Tuning an antibody Fv against NrdH

The target is the glutaredoxin-like protein NrdH from Microbacterium.

Target sequence: MSLPSHLTAPPSGDITVWTKPSCVQCTAVKRRLTEAGVPFTERDLTAEEHESDLEYFRKLGYRSAPITAHGAVAVPGFVPAEIDRIIAAWRAEKDAEVGA

Starting Fv, with heavy (H:) and light (L:) chains each numbered sequentially and target residues left unprefixed: VH: EVQLQQSGPELVQPGASVKISCKTSGYTFTDFEMHWVKQSHGKSLEWIGGINPKKGIASYKQSFKDKATLTVDKSSSTAYMELNSLTSEDSAVYYCATMDGEYWGQGTLVTVSA VL: DILLTQSPAILSVSPGERVSFSCRASQSVGNKLHWFQQRINGSPRLLIEYARLFASGIPSRFSGSGSGTDFTLTINSVESEDIADYYCQQSKEKPYTFGSGTKLEIK

Computed backbone of the complex, before any changes:
Amino acid sequence: MSLPSHLTAPPSGDITVWTKPSCVQCTAVKRRLTEAGVPFTERDLTAEEHESDLEYFRKLGYRSAPITAHGAVAVPGFVPAEIDRIIAAWRAEKDAEVGA
Amino acid sequence: EVQLQQSGPELVQPGASVKISCKTSGYTFTDFEMHWVKQSHGKSLEWIGGINPKKGIASYKQSFKDKATLTVDKSSSTAYMELNSLTSEDSAVYYCATMDGEYWGQGTLVTVSA
Amino acid sequence: DILLTQSPAILSVSPGERVSFSCRASQSVGNKLHWFQQRINGSPRLLIEYARLFASGIPSRFSGSGSGTDFTLTINSVESEDIADYYCQQSKEKPYTFGSGTKLEIK
């Protein structure tokens, strides 16, 4: 599961969580990231300014919220193992930046 | 897995009251409003009201303000709806649902017999 | 109260046909219009929310469109499992309201 680089994902490899209002699974994703100390940007997939992002995700087969994106990787829904893989990848990137 | 499990069917006499339970699991109960919906046989769905489980504050459709009372028990993650002064017009299936409509209980049939 | 008018009351189609369900609101609801499926003896199932966003696990043959007062649910190629009643619901303002429904029959 990968995203083209021209989507509205953060350019630095930051994590974006695409959400909808009153969303149980969205809250679960955000909680897991927060508890792991991992920062993220939240974007509302139902907002008019994000309609092109919704259409783009639909074409890729990501049709429902939440969508958790990190670089070219995207995870639909709340799948703990997949969210944990994103967390590990983010941490590895941050460790490499500090070591540099 | 999110589940909303409602109490079983009720057969009651006119003038009685009934209290329907909706026990939740698989999510943080206090984070989301619980809503209640009536469906009479062969008819559409009708929103009764909703309750904020953190504050215990309910809102109701005007026609249900004197008919329904919504409450919660945070310790058991359970929402309740009490229907009072039952008449044959209250015979219906009643559903609990999360505000976003993603999760619904299985429905509780209430039959008010003459 | 916002009245939602669904038409037609009954759609009767053959498997594989494209069908569209109409929902008209008595005043603008923006994109706060949602679609539910209800099979016989079943609970309502959320299909489409906010006019266009799929609920989790919904087959891609379903889609939603519209904004303001006129909304459409479409099934591109109807399957026998789609036999159900379909309802629209608005969440723009309380009391939340549902349309009267459209019954889908398969020939």
């Amino acid at each position: 599961m990968s995203l083209p680089s021209h989507l509205t994902a953060p350019p630095s490899g930051d994590i974006t969580v695409w959400t909808k209002p009153s969303c149980v699974q969205c809250t679960a994703v955000k909680r897991r990231l927060t508890e792991a100390g991992v920062p993220f940007t939240e974007r509302d997939l139902t907002a008019e300014e994000h309609e092109s992002d919704l259409e783009y995700f639909r074409k890729l087969g990501y049709r429902s919220a939440p969508i958790t994106a990190h670089g070219a990787v995207a995870v639909p829904g709340f799948v703990p193992a997949e969210i944990d893989r994103i967390i590990a990848a983010w941490r590895a990137e941050k460790d490499a930046e500090v070591g540099a | 897995e999110v589940q909303l499990q409602q109490s079983g069917p009720e057969l009651v006499q006119p003038g009685a009251s009934v209290k329907i339970s909706c026990k939740t699991s698989g999510y943080t109960f206090t984070d989301f409003e619980m809503h209640w919906v009536k469906q009479s046989h062969g008819k559409s769905l009708e929103w009764i009201g909703g309750i904020n489980p953190k504050k215990g504050i309910a809102s109701y459709k005007q026609s249900f303000k004197d008919k329904a009372t919504l409450t919660v028990d945070k310790s058991s993650s359970t929402a309740y709806m009490e229907l009072n002064s039952l008449t044959s017009e209250d015979s219906a299936v009643y559903y609990c649902a999360t505000m976003d409509g993603e999760y619904w209980g299985q429905g509780t049939l209430v039959t008010v017999s003459a | 109260d916002i009245l939602l008018t669904q038409s037609p009351a009954i759609l009767s189609v053959s498997p594989g046909e494209r069908v569209s369900f109409s929902c008209r609101a008595s005043q603008s609801v923006g994109n706060k219009l949602h679609w539910f499926q209800q099979r016989i003896n079943g609970s309502p199932r959320l299909l489409i929310e906010y006019a266009r966003l799929f609920a989790s696990g919904i087959p891609s043959r379903f889609s939603g469109s519209g904004s303001g007062t006129d909304f459409t649910l479409t099934i591109n190629s109807v399957e026998s499992e789609d036999i159900a009643d379909y309802y629209c619901q608005q969440s723009k303002e309380k009391p939340y309201t549902f349309g009267s429904g459209t019954k889908l029959e398969i020939k």

All structures and binding effects here are model predictions, so experiments might show something different.

The first step puts tryptophan in place of L:Leu53, a CDR-L2 residue that rests against the target's Lys20 and Ser64. Predicted binding suffers badly, and the starting design remains the current lead. The variant has no reliable modelled pose, but the large indole ring may simply not fit where leucine does.

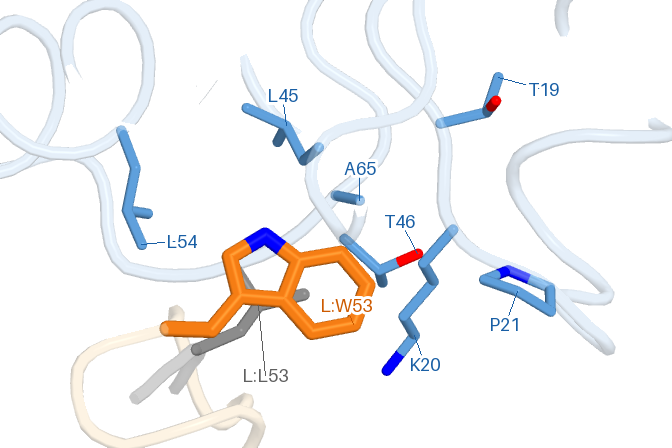
Tryptophan in place of L:Leu53 near the target's Lys20, Pro21, Leu45 and Thr46, with the old side chain gray, the new one orange and target residues blue. Only one of the repeated predictions is pictured each time, with dashes for its possible hydrogen bonds; a bond that most other predictions lack is treated as absent in the text.

The next step combines tyrosine in place of H:Phe32 with phenylalanine in place of L:Tyr50. H:Phe32, in CDR-H1, lies against Ser22, Cys23, Val24 and Thr27, while L:Tyr50, in CDR-L2, covers Pro21 and Thr46. This variant is predicted to be a weaker binder than the current lead and is dropped. Its placement on the target is uncertain. One ring gains a hydroxyl and the other loses one, and either change could be responsible.

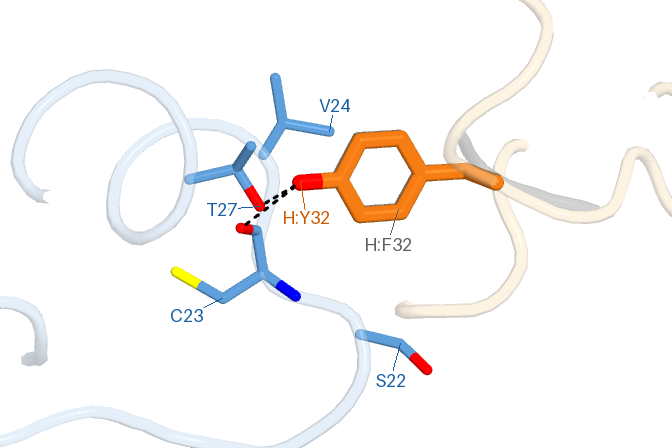
Tyrosine in place of H:Phe32, beside Ser22, Cys23, Val24 and Thr27.

Methionine then goes in place of L:Asn31, along with glutamine in place of L:Tyr50. The asparagine, in CDR-L1, hydrogen-bonds to the backbone of Thr46, which the tyrosine also touches. When binding is computed, the pair hurts it severely and is discarded. No dependable pose emerges. Methionine cannot donate that hydrogen bond and glutamine has no ring to lay against Pro21, so two holds on the same patch may go at once.

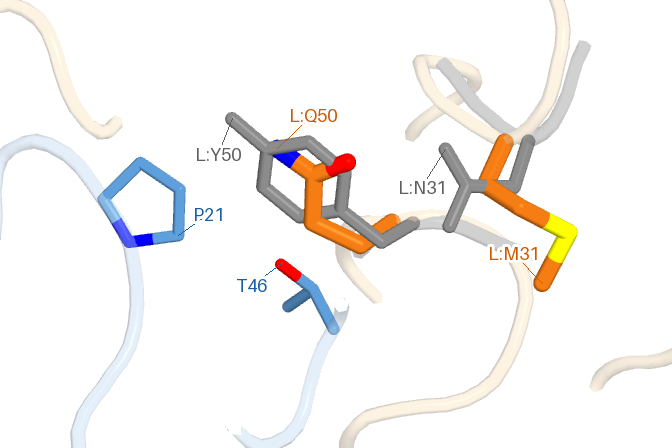
Glutamine in place of L:Tyr50 and methionine in place of L:Asn31, with Pro21 and Thr46.

In CDR-H3, the next step puts alanine in place of H:Met99 and asparagine in place of H:Asp100. The methionine only grazes Ser22, and the aspartate sits against it. The prediction is improved binding, and this variant becomes the current lead. H:Ala99 still grazes Ser22, while H:Asn100 keeps the packing and adds a hydrogen bond to the Ser22 backbone. H:Phe32 loses touch with Thr27. Unlike a charged aspartate, an amide can donate a hydrogen bond, which plausibly suits this loop, although the alanine may contribute too.

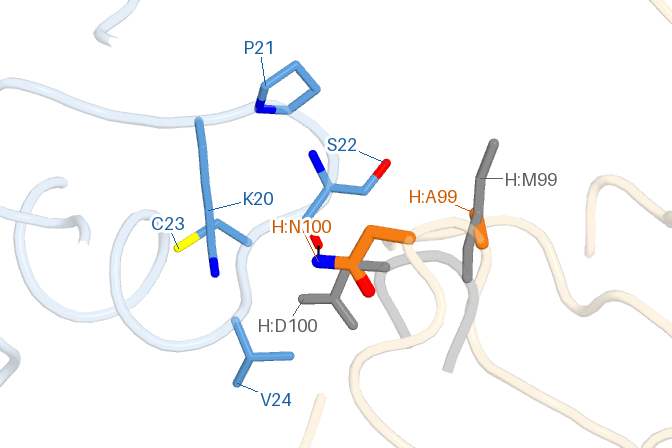
Asparagine in place of H:Asp100 and alanine in place of H:Met99, near the target stretch from Lys20 to Val24.

Lysine in place of L:Tyr50 follows, changing only the residue that covers Pro21 and Thr46. Modelled binding suffers heavily, so the tyrosine stays. The variant cannot be placed with confidence. A flexible, charged chain is probably a poor replacement for a flat ring against proline.

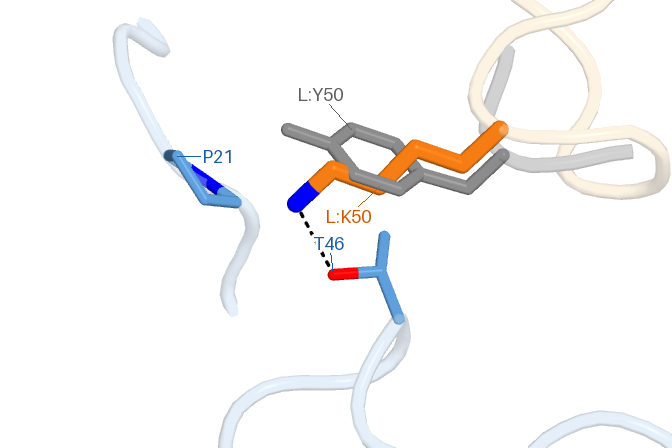
Lysine in place of L:Tyr50, beside Pro21 and Thr46.

Glutamate in place of L:Tyr50 brings the opposite charge to the same Pro21 and Thr46 patch. Built from the current lead, this variant is expected to be much the weaker binder and is set aside. Its pose is also unresolved. With both charges faring poorly, the sign of the charge is unlikely to be the issue.

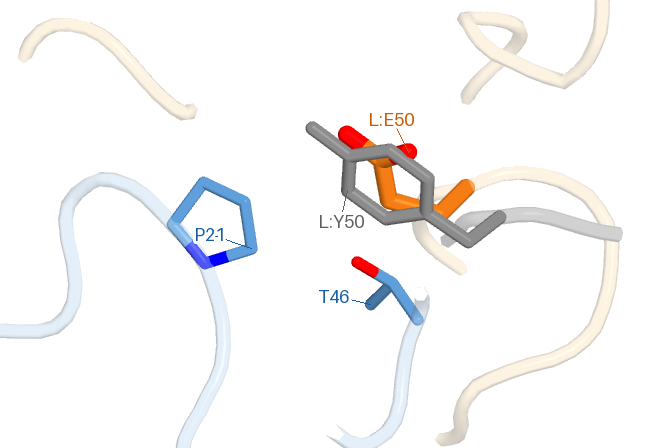
Glutamate in place of L:Tyr50, beside Pro21 and Thr46.

Leucine in place of L:Tyr50 offers those two target residues an uncharged, hydrophobic partner. The calculation finds that it hurts binding greatly, and the current lead is retained. Once more there is no trustworthy pose. Hydrophobicity alone seems insufficient, and the site probably favors tyrosine's ring shape, perhaps with its hydroxyl as well.

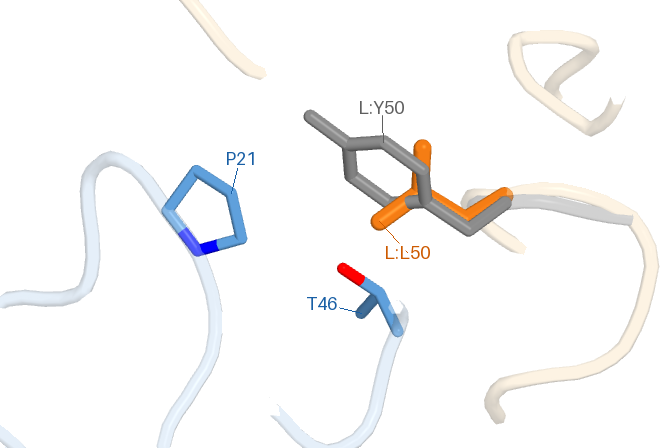
Leucine in place of L:Tyr50, beside Pro21 and Thr46.

The next step pairs serine in place of H:Asn100 with arginine in place of L:Phe54. The asparagine hydrogen-bonds to Ser22. The phenylalanine, in CDR-L2, leans on Arg63 and shares a backbone-to-backbone hydrogen bond with it. Predicted binding is far weaker than that of the current lead, so neither substitution is kept. H:Ser100 loses the hydrogen bond and only brushes Pro21 and Ser22. L:Arg54 preserves the Arg63 contacts but sets one positive charge beside another. The lost bond and the repulsion are both plausible costs.

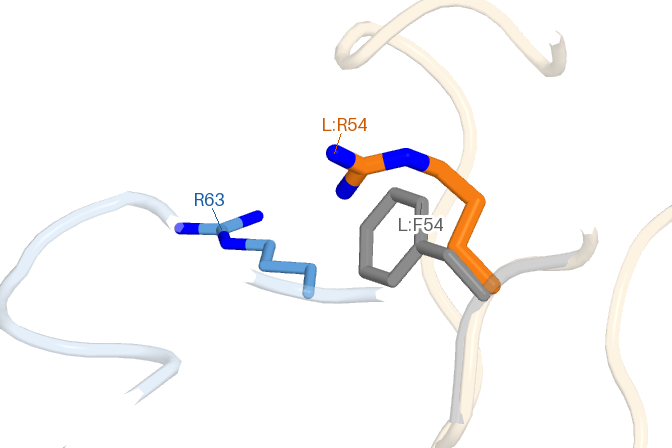
Arginine in place of L:Phe54, next to Arg63.

Phenylalanine in place of H:Tyr27, a CDR-H1 residue lying against Val24, comes next, together with leucine in place of L:Phe54, the partner of Arg63. Binding is predicted to suffer, and the current lead stands. H:Phe27 still meets Val24, and L:Leu54 keeps both the packing and the backbone bond with Arg63. These contacts do not explain the decline.

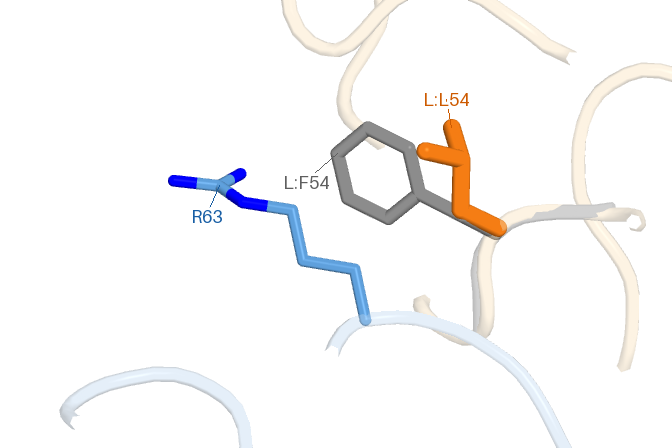
Leucine in place of L:Phe54, next to Arg63.

Two neighbors now change together, with phenylalanine in place of L:Leu53 and tyrosine in place of L:Phe54. Between them, the old residues contact Lys20, Ser64 and Arg63. The resulting variant is modelled as the weaker binder and is not carried forward. L:Phe53 reaches further, adding Leu45, Thr46, Leu54 and Ala65 of the target, but L:Tyr54 lies against Arg58 and the backbone bond to Arg63 disappears. The extra bulk may shift the loop, in which case broader packing does not repay the lost bond.

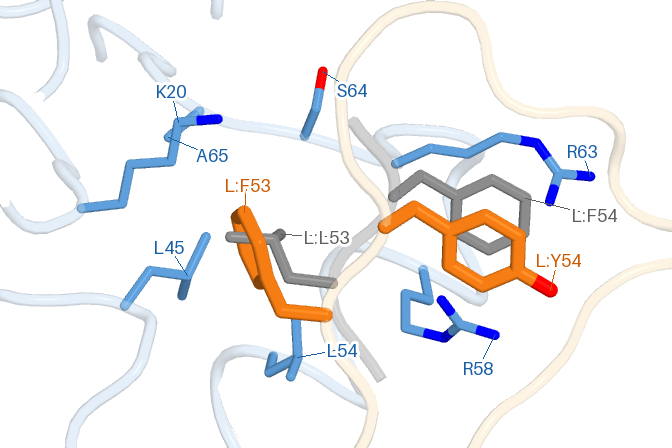
Phenylalanine in place of L:Leu53 and tyrosine in place of L:Phe54, among target residues including Lys20, Arg58, Arg63 and Ser64.

The following step puts lysine in place of H:Thr28 and serine in place of L:Phe54. In the current lead, this CDR-H1 threonine only skims Arg31, while the phenylalanine has its packing and backbone bond with Arg63. The pair helps computed binding and gives the new current lead. H:Lys28 has no lasting target contact, and L:Ser54 keeps both interactions with Arg63. Nearby, L:Leu53 gains contact with the target's Leu54, and framework residue L:Ser60 with Arg63. A smaller side chain may let this region settle closer, but the lysine's share of the gain cannot be separated out.

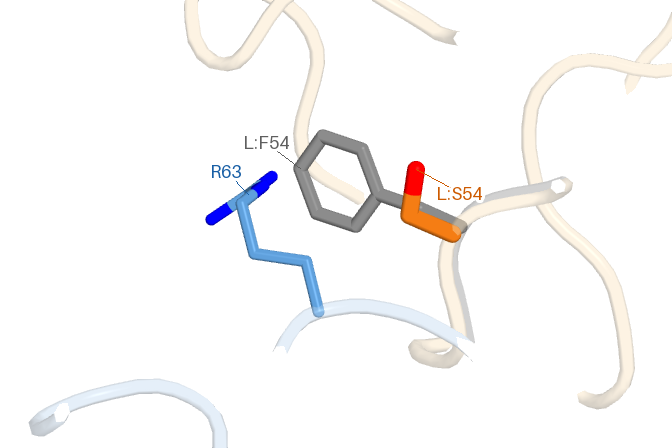
Serine in place of L:Phe54, next to Arg63.

Glycine in place of L:Leu53 removes the side chain that now touches the target's Lys20, Leu54 and Ser64. The prediction is weakened binding, so leucine remains. L:Gly53 makes only glancing contact with Leu54 and Arg58 of the target. It probably leaves a gap and loosens the loop. Taken with the tryptophan and phenylalanine variants, this suggests a site suited to a medium-sized hydrophobic residue.

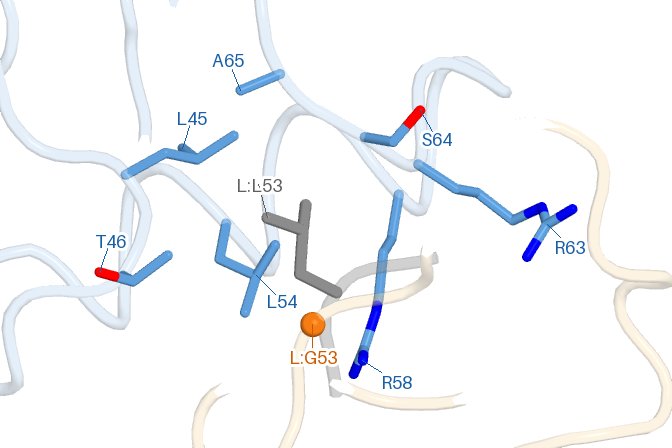
Glycine in place of L:Leu53, among target residues including Leu45, Leu54, Arg58 and Ser64.

Glutamine then goes in place of L:Arg52, a CDR-L2 residue that forms a salt bridge with Glu51. Predicted binding is essentially unaffected, and the current lead keeps its arginine. L:Gln52 trades the salt bridge for a hydrogen bond to Arg58. Elsewhere, H:Lys28 comes near the like-charged Arg31, framework residue H:Val2 loses Val24, and L:Leu53 loses the target's Leu54. This target helix carries both charges, which may be why a neutral polar residue serves about as well.

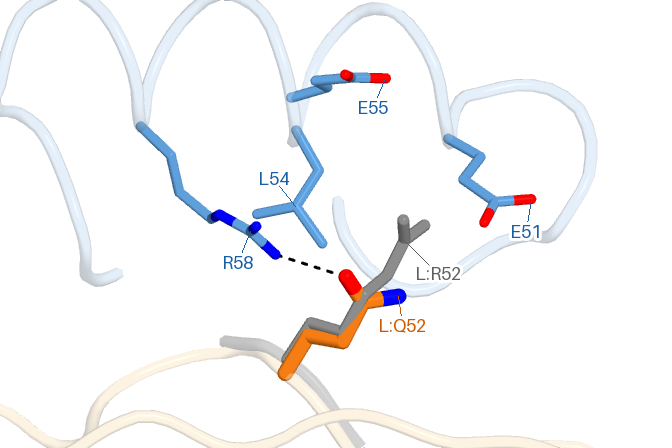
Glutamine in place of L:Arg52, facing the target's Glu51, Leu54, Glu55 and Arg58.

Another step joins asparagine in place of H:Asp31 with threonine in place of L:Ser54. The aspartate, in CDR-H1, has only marginal contact with Thr27, and the serine holds Arg63. This variant is expected to be the weaker binder and is left behind. H:Asn31 remains marginal, while L:Thr54 keeps the Arg63 contacts and even adds a hydrogen bond. L:Leu53, however, slips off the target's Leu54. Threonine's branch might disturb the fit, or the lost negative charge might matter, but the contacts give no clear answer.

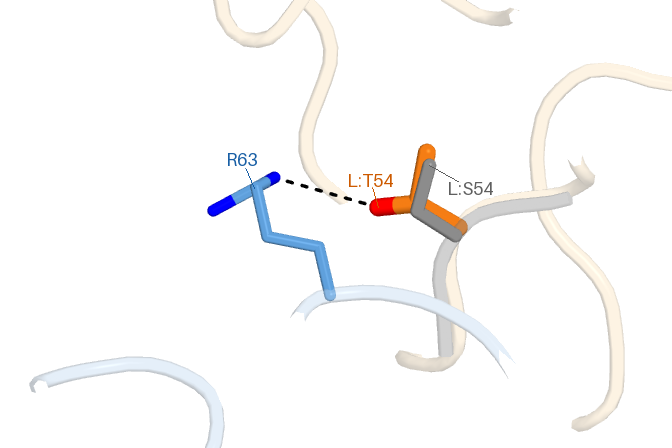
Threonine in place of L:Ser54, next to Arg63.

Leucine in place of H:Gly101 alters a CDR-H3 position with no persistent target contact. In the model it helps binding, and the variant becomes the current lead. The leucine makes no stable contact either, but adjacent H:Asn100 gains a hydrogen bond to Ser22. L:Leu53 loses the target's Leu54 here too, so that contact appears dispensable. The benefit is probably indirect, since replacing a flexible glycine can steady a loop and position its neighbors.

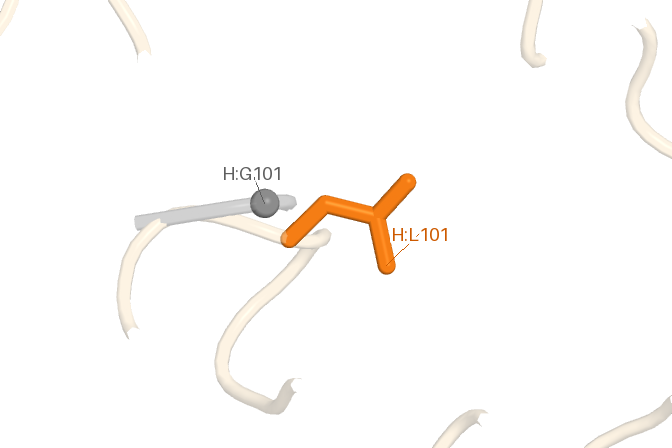
Leucine in place of H:Gly101, with no target residue close enough to be drawn.

The best design overall carries H:Lys28, H:Ala99, H:Asn100, H:Leu101 and L:Ser54. It is predicted to bind far better than the starting Fv, with a confidently modelled interface.

Final design: VH: EVQLQQSGPELVQPGASVKISCKTSGYKFTDFEMHWVKQSHGKSLEWIGGINPKKGIASYKQSFKDKATLTVDKSSSTAYMELNSLTSEDSAVYYCATANLEYWGQGTLVTVSA VL: DILLTQSPAILSVSPGERVSFSCRASQSVGNKLHWFQQRINGSPRLLIEYARLSASGIPSRFSGSGSGTDFTLTINSVESEDIADYYCQQSKEKPYTFGSGTKLEIK

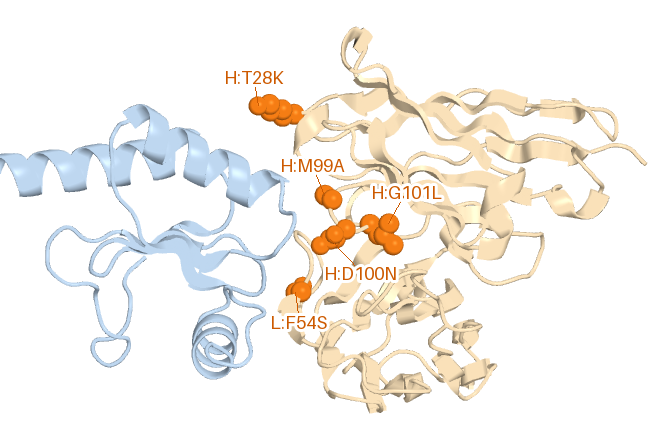
The whole final complex, with the target pale blue, the binder pale orange and the side chains that differ from the start shown as orange spheres.

For this target, the predictions favor a binder that holds the stretch from Lys20 to Val24 from several sides. Acidic H:Glu102 and L:Glu49 pair with Lys20, and the rings of H:Tyr27, H:Phe32 and H:Tyr103 gather around Val24, although none of these is tested alone. Ser22 appears to suit a neutral amide at H:100, with leucine preferred to glycine at H:101. The clearest preference is for tyrosine at L:50, over Pro21 and Thr46, with L:Asn31 bonding to the Thr46 backbone alongside it.

Further along CDR-L2, the predictions favor leucine at L:53 against Lys20 and Ser64, and a residue at L:54 that keeps the backbone bond to Arg63. Serine fills that role in the best design, though L:54 is never changed on its own. L:52 accepts glutamine about as well as arginine, which bridges to Glu51 and Glu55 in the final complex. The predictions argue against charged or aliphatic replacements for L:Tyr50, against tryptophan or glycine at L:53 and, more tentatively, against a positive charge beside Arg63. They also caution against judging a substitution by added contacts alone, since variants that gain packing or a hydrogen bond can still be modelled as weaker binders.